Fitting an antibody to a winged helix-turn-helix domain

How does an antibody hold a surface where small alanines and exposed backbone sit beside bulky hydrocarbons and charged side chains? Nonpolar patches need a close fit, while any polar group that loses its water needs a new partner. That is the problem posed by this site on a winged helix-turn-helix domain-containing protein from Actinomycetes.

Target sequence: MALTATEARLLALLAESPEHVFSRDEILGAVFSSDDALSSVDTYVHYIRRKASPEIIETVRGRGYRAGSSA

Starting antibody Fv: VH: EVQLVQSGAEVKKPGESLKISCKGSGYTFTDHLIGWVRQMPGKGLEWMGDIIPDISFATYSEKFKVQVTISADKSISTAYLQWSSLKASDTAMYYCARAQVFLFRGLLVLMAYWGQGTLVTVSS VL: DIVMTQTPLSLSVTPGQPASISCRSSQSLESGRFVRYLHWYLQKPGQSPQLLIYKTSDRASGVPDRFSGSGSGTDFTLKISRVEAEDVGVYYCSQMSPFSATFGQGTKVEIK

H: and L: mark the antibody's heavy and light chains, and residues without a prefix belong to the target. Numbering runs sequentially along each chain. All structures and binding effects here are computed rather than measured. Each variant is compared with the parent sequence, meaning the best design so far.

Adding H:phenylalanine 57 to glutamine, in CDR-H2, should make binding tighter. The old ring rests against Phe32, whereas the glutamine gives up that contact and hydrogen bonds to Arg9 through its own backbone. A flexible, polar residue may suit the arginine's surroundings better. This variant becomes the parent sequence.

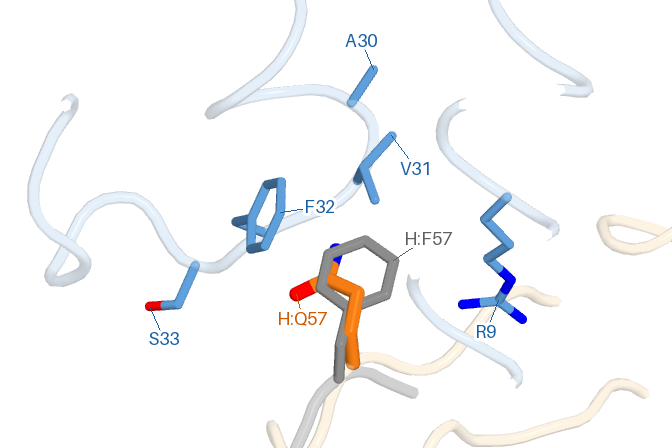
H:phenylalanine 57 to glutamine near Arg9 and Phe32, with the old side chain gray, the new one orange and target residues blue. The close-ups each come from a single predicted structure, whose polar contacts are dashed; a bond that most other predictions lack is treated as absent in the text.

The binder bearing H:leucine 103 to asparagine, L:proline 98 to aspartate and L:phenylalanine 99 to threonine is predicted to underperform the parent sequence. In CDR-H3, H:Leu103 makes a backbone hydrogen bond with Met1 and nestles among Met1, Leu3 and Leu11. The two CDR-L3 residues cover the helix at Ala8, Arg9, Ala12 and Leu13. All three polar replacements only graze the target, and Arg9 loses its salt bridge to H:Asp50. Lost nonpolar contact is a likely cause, though no single substitution can be blamed.

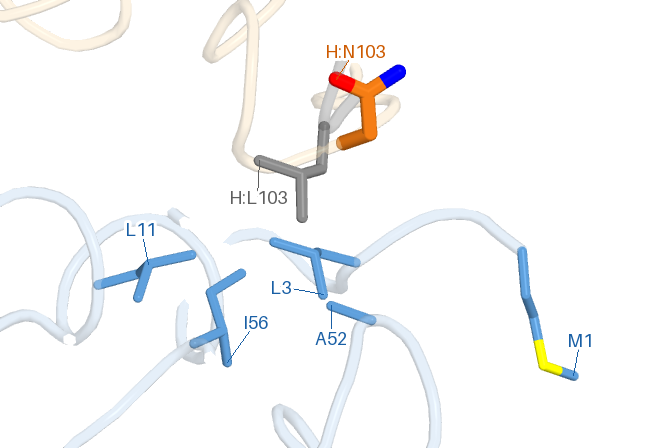
H:leucine 103 to asparagine, with Met1, Leu3 and Leu11.

In silico, H:leucine 103 to glycine with L:phenylalanine 99 to leucine should lower affinity sharply. No reliable bound structure emerges, so the new contacts are unknown. Glycine has no side chain to place against Leu3 and Leu11, and it may also make the loop too flexible.

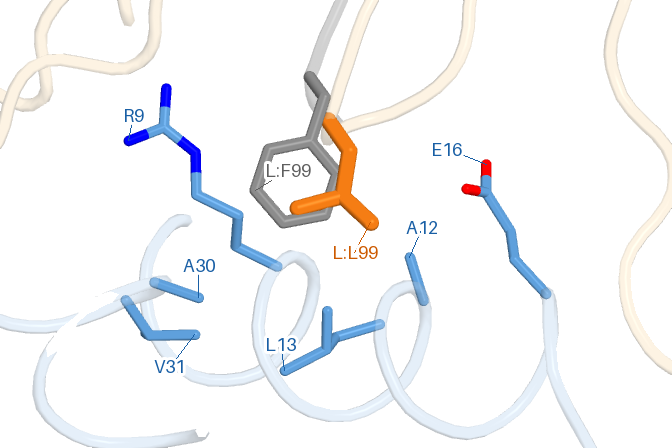
L:phenylalanine 99 to leucine, with Arg9, Ala12 and Leu13.

With H:valine 101 to isoleucine, L:arginine 33 to tyrosine and L:phenylalanine 99 to leucine present, the binder's predicted hold stays about the same. H:Ile101 keeps the valine's backbone hydrogen bond with Leu3 and its contact with Ala8. In CDR-L1, the tyrosine retains contacts with Ala15 and Gly68 and adds Pro18 and Ala67, while L:Leu99 trades Leu13 for Glu16. Gains and losses may cancel, and none of these substitutions is kept.

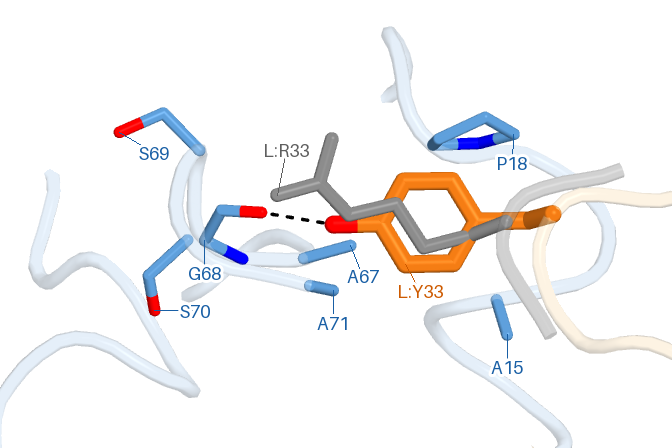
L:arginine 33 to tyrosine, with Ala15, Pro18, Ala67 and Gly68.

For the H:leucine 103 to valine variant, modelled binding is far worse. The antibody can no longer be placed on the target with confidence, and here one substitution is responsible. Valine is hydrophobic but shorter than leucine, which suggests that the patch around Leu3 calls for reach as well as nonpolar character.

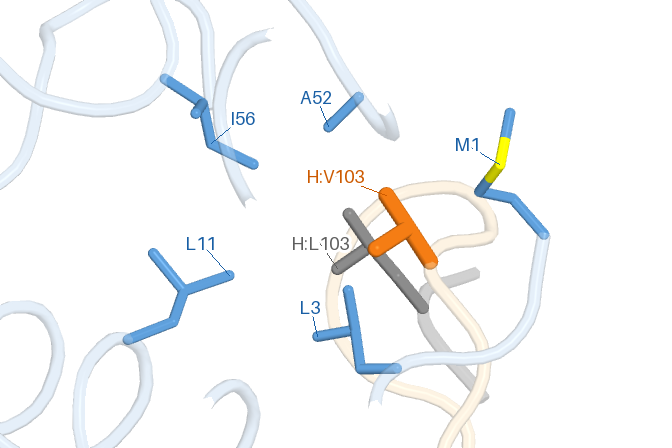
H:leucine 103 to valine, with Met1, Leu3 and Leu11.

Adding H:isoleucine 52 to tyrosine, L:proline 98 to serine and L:phenylalanine 99 to tyrosine should make binding much weaker. All three original residues lie against Arg9, with H:Ile52 also touching Ala5. Extra bulk and new hydroxyls could disturb this cluster, but there is no dependable complex to check that idea against.

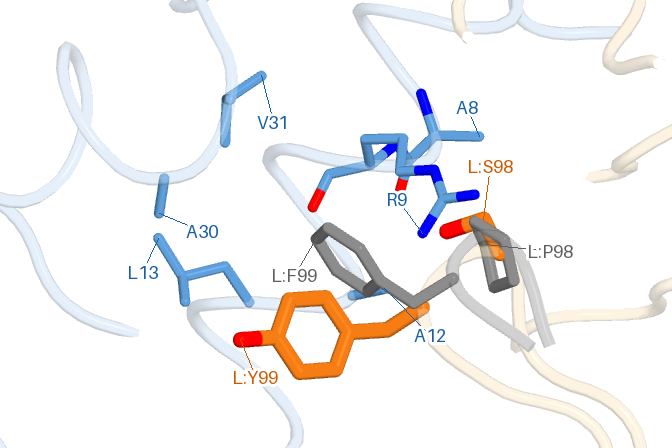
L:proline 98 to serine and L:phenylalanine 99 to tyrosine, with Arg9, Ala12 and Leu13.

The binder bearing H:aspartate 54 to isoleucine, H:valine 101 to leucine and H:phenylalanine 102 to arginine is expected to fall far short of the parent sequence. H:Asp54 only brushes Tyr44, but H:Val101 and H:Phe102 lie along the target's first residues, with the ring against Met1 and Ala2. Changing shape and adding charge there may upset the fit, although the variant's bound arrangement is uncertain.

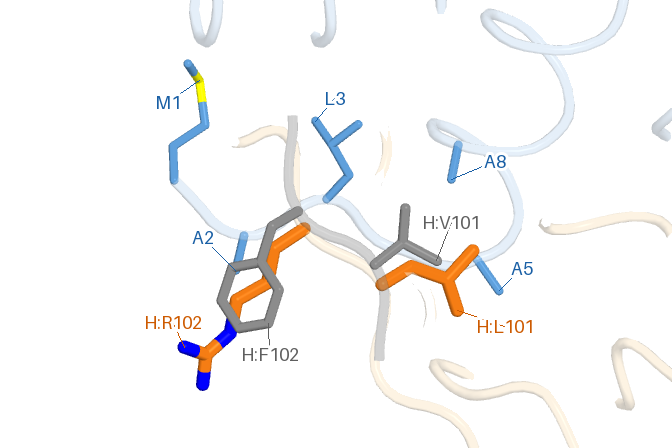
H:valine 101 to leucine and H:phenylalanine 102 to arginine, with Met1, Ala2, Leu3 and Ala8.

In silico, H:leucine 33 to phenylalanine, H:alanine 58 to threonine and L:proline 98 to valine together should raise affinity. In CDR-H1, the phenylalanine meets Ala5 as the leucine does, perhaps covering it more fully. H:Thr58 has no lasting contact, and L:Val98 keeps only Ala12 of the proline's partners. Elsewhere, the H:Gln57 side chain now hydrogen bonds to Arg9 and the Ala30 backbone, and H:Leu103 reaches Ile56, so the benefit may be partly indirect. All three substitutions enter the parent sequence, with their separate effects unresolved.

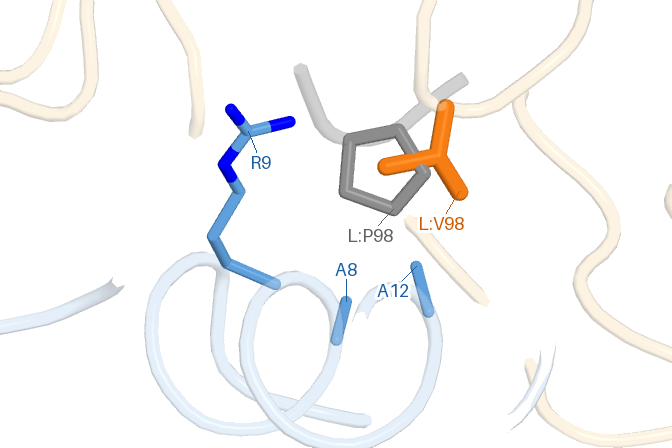
L:proline 98 to valine, with Ala8, Arg9 and Ala12.

When H:valine 101 to isoleucine and L:phenylalanine 99 to leucine are both present, the predicted hold loosens greatly. The isoleucine keeps its backbone bond with Leu3 and touches Ala5 as well as Ala8. L:Leu99 retains Glu16 but loses the ring's contacts with Arg9 and Ala12. Either change could account for the drop.

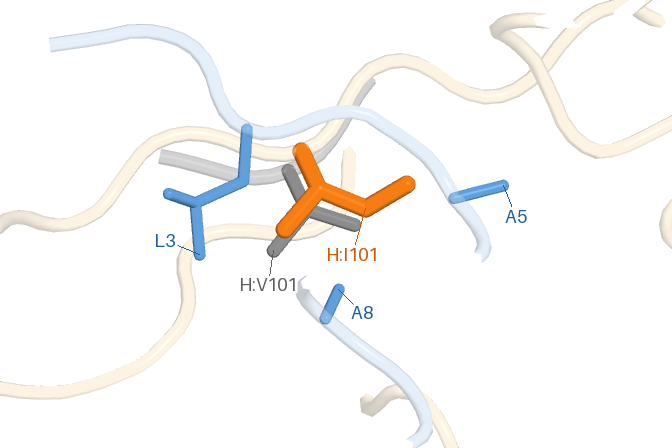
H:valine 101 to isoleucine, with Leu3, Ala5 and Ala8.

For the variant combining H:valine 101 to tyrosine, H:leucine 103 to threonine and L:phenylalanine 34 to histidine, computed binding is far worse. In the parent sequence, the two heavy-chain residues pair with the target's backbone and L:Phe34 touches Glu16. The variant yields no trustworthy structure, but a large ring beside Ala8 and a short polar group beside Leu3 are both plausible liabilities.

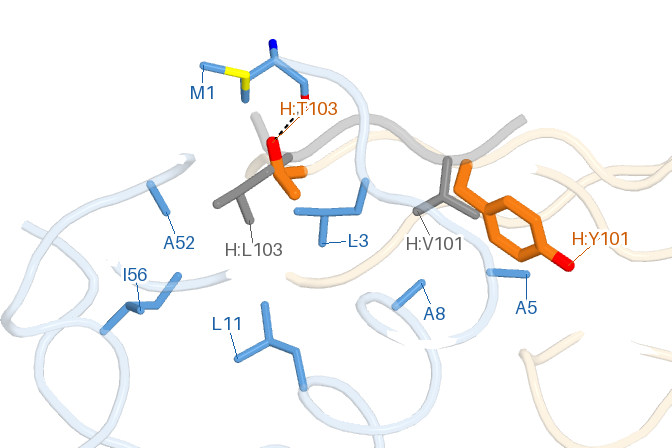
H:valine 101 to tyrosine and H:leucine 103 to threonine, with Met1, Leu3, Ala8 and Ile56.

Adding H:leucine 103 to isoleucine and L:phenylalanine 99 to leucine should leave binding about the same. H:Ile103 preserves the backbone bond with Met1 and settles against Leu3 and Ala52, while L:Leu99 again keeps only Glu16. Isoleucine branches near the backbone just as valine does, so size seems to matter more than branching at H:103. The parent sequence is unchanged.

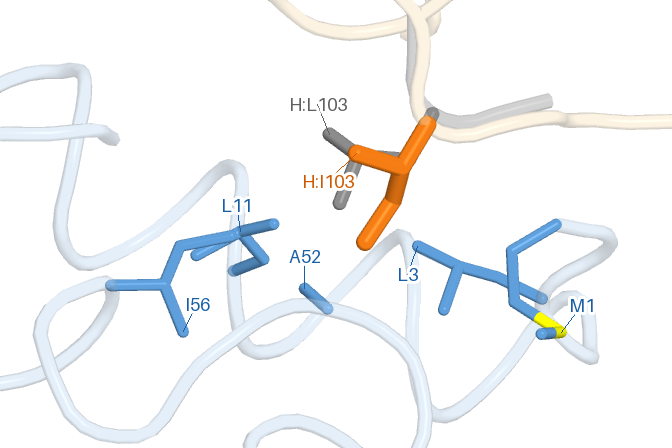
H:leucine 103 to isoleucine, with Met1, Leu3 and Ala52.

The binder bearing H:phenylalanine 33 to tryptophan is predicted to underperform the parent sequence by a wide margin. Both rings contact Ala5, but with tryptophan, L:Phe99 loses its contact with Arg9. The larger indole may shift how the antibody sits on the helix.

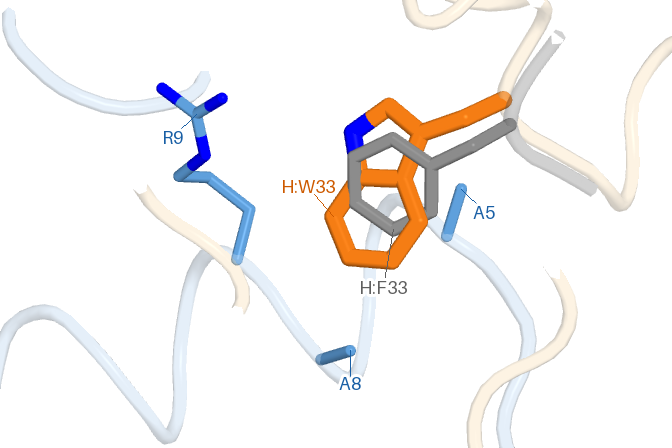
H:phenylalanine 33 to tryptophan, with Ala5, Ala8 and Arg9.

In silico, H:valine 101 to isoleucine alone should lower affinity greatly. The Leu3 hydrogen bond and Ala8 contact both persist, so the contacts do not explain the loss. This substitution could account for the earlier drop when paired with L:Leu99. It also appears in a roughly neutral triple variant of an earlier parent sequence, so its cost may depend on context.

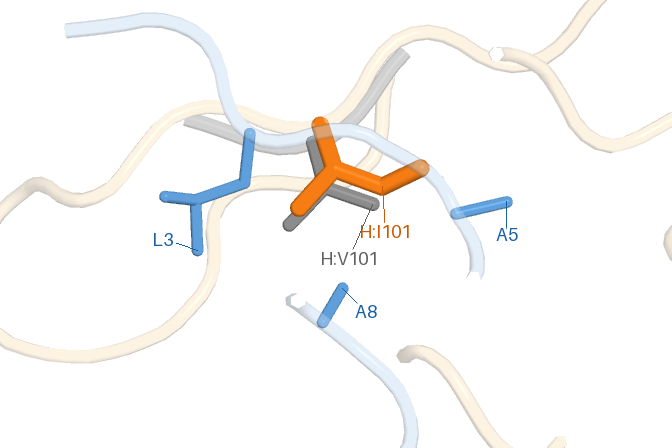
H:valine 101 to isoleucine, beside Leu3, Ala5 and Ala8.

Provided H:isoleucine 55 to threonine and L:phenylalanine 34 to aspartate are both present, the predicted hold tightens greatly. Where the CDR-H2 isoleucine simply touches Val31, threonine hydrogen bonds to its backbone and contacts both Val31 and Phe32. Nearby, H:Gln57 exchanges its bond to the Ala30 backbone for bonds to those of Gly29 and Phe32. L:Asp34 gives up the ring's Glu16 contact and finds no steady partner. The new polar network is an appealing explanation, but the aspartate may contribute too. Both substitutions are carried forward.

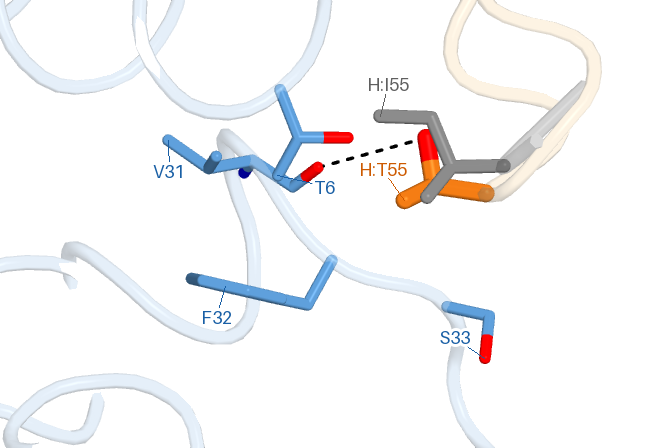
H:isoleucine 55 to threonine, with Thr6, Val31 and Phe32.

For the variant with H:phenylalanine 33 to leucine and H:threonine 55 to isoleucine, modelled binding is far worse. The leucine still meets Ala5, and the isoleucine touches Thr6 and Val31 but has no hydroxyl to offer the backbone. The bonds from H:Gln57 to Gly29 and from H:Thr59 to Arg9 also disappear. Because L:Asp34 remains, at least one of the two heavy-chain residues appears to matter.

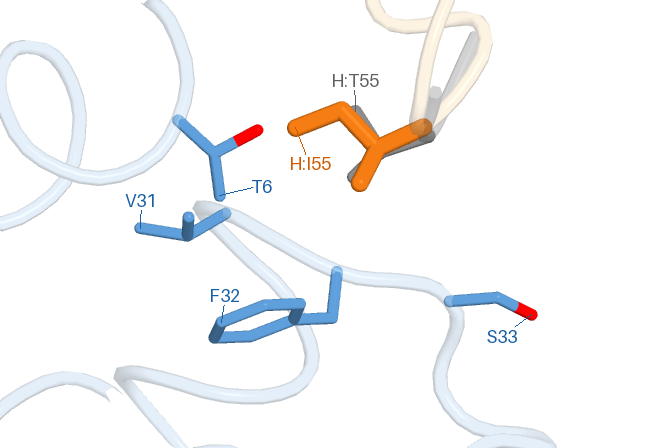
H:threonine 55 to isoleucine, with Thr6, Val31 and Phe32.

The best design overall carries H:Phe33, H:Thr55, H:Gln57, H:Thr58, L:Asp34 and L:Val98. It is predicted to bind far better than the starting antibody, with a confidently modelled interface.

Final sequence: VH: EVQLVQSGAEVKKPGESLKISCKGSGYTFTDHFIGWVRQMPGKGLEWMGDIIPDTSQTTYSEKFKVQVTISADKSISTAYLQWSSLKASDTAMYYCARAQVFLFRGLLVLMAYWGQGTLVTVSS VL: DIVMTQTPLSLSVTPGQPASISCRSSQSLESGRDVRYLHWYLQKPGQSPQLLIYKTSDRASGVPDRFSGSGSGTDFTLKISRVEAEDVGVYYCSQMSVFSATFGQGTKVEIK

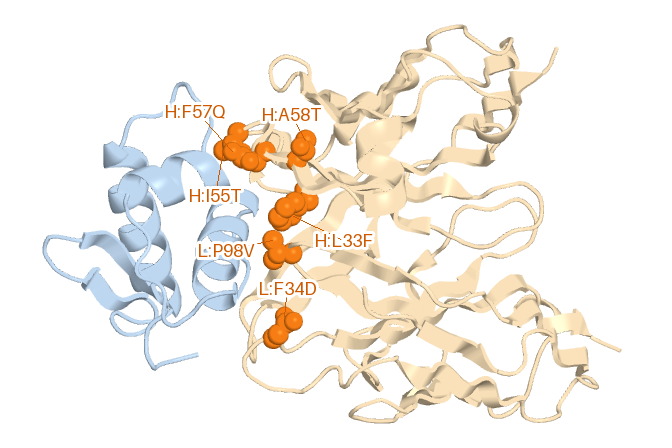
The final complex, with the target pale blue, the binder pale orange and side chains that differ from the start as orange spheres.

The predictions favor a binder that pairs its CDR-H3 backbone with Met1 and Leu3. They prefer compact valine at H:101 and a leucine-sized hydrocarbon at H:103, with H:Phe102 lying over Met1 and Ala2. Along the first helix they favor nonpolar cover, supplied by H:Phe33 and H:Ile52 at Ala5 and by H:Leu107, L:Val98 and L:Phe99 around Ala12, although leucine at L:99 is tolerated in some combinations. Around Arg9 and the backbone from Gly29 to Phe32, they favor neutral hydrogen-bonding side chains, as in H:Thr55, H:Gln57 and H:Thr59. They argue against shortening H:103, enlarging H:101, placing tryptophan at H:33, or making several of the nonpolar contacts polar at once.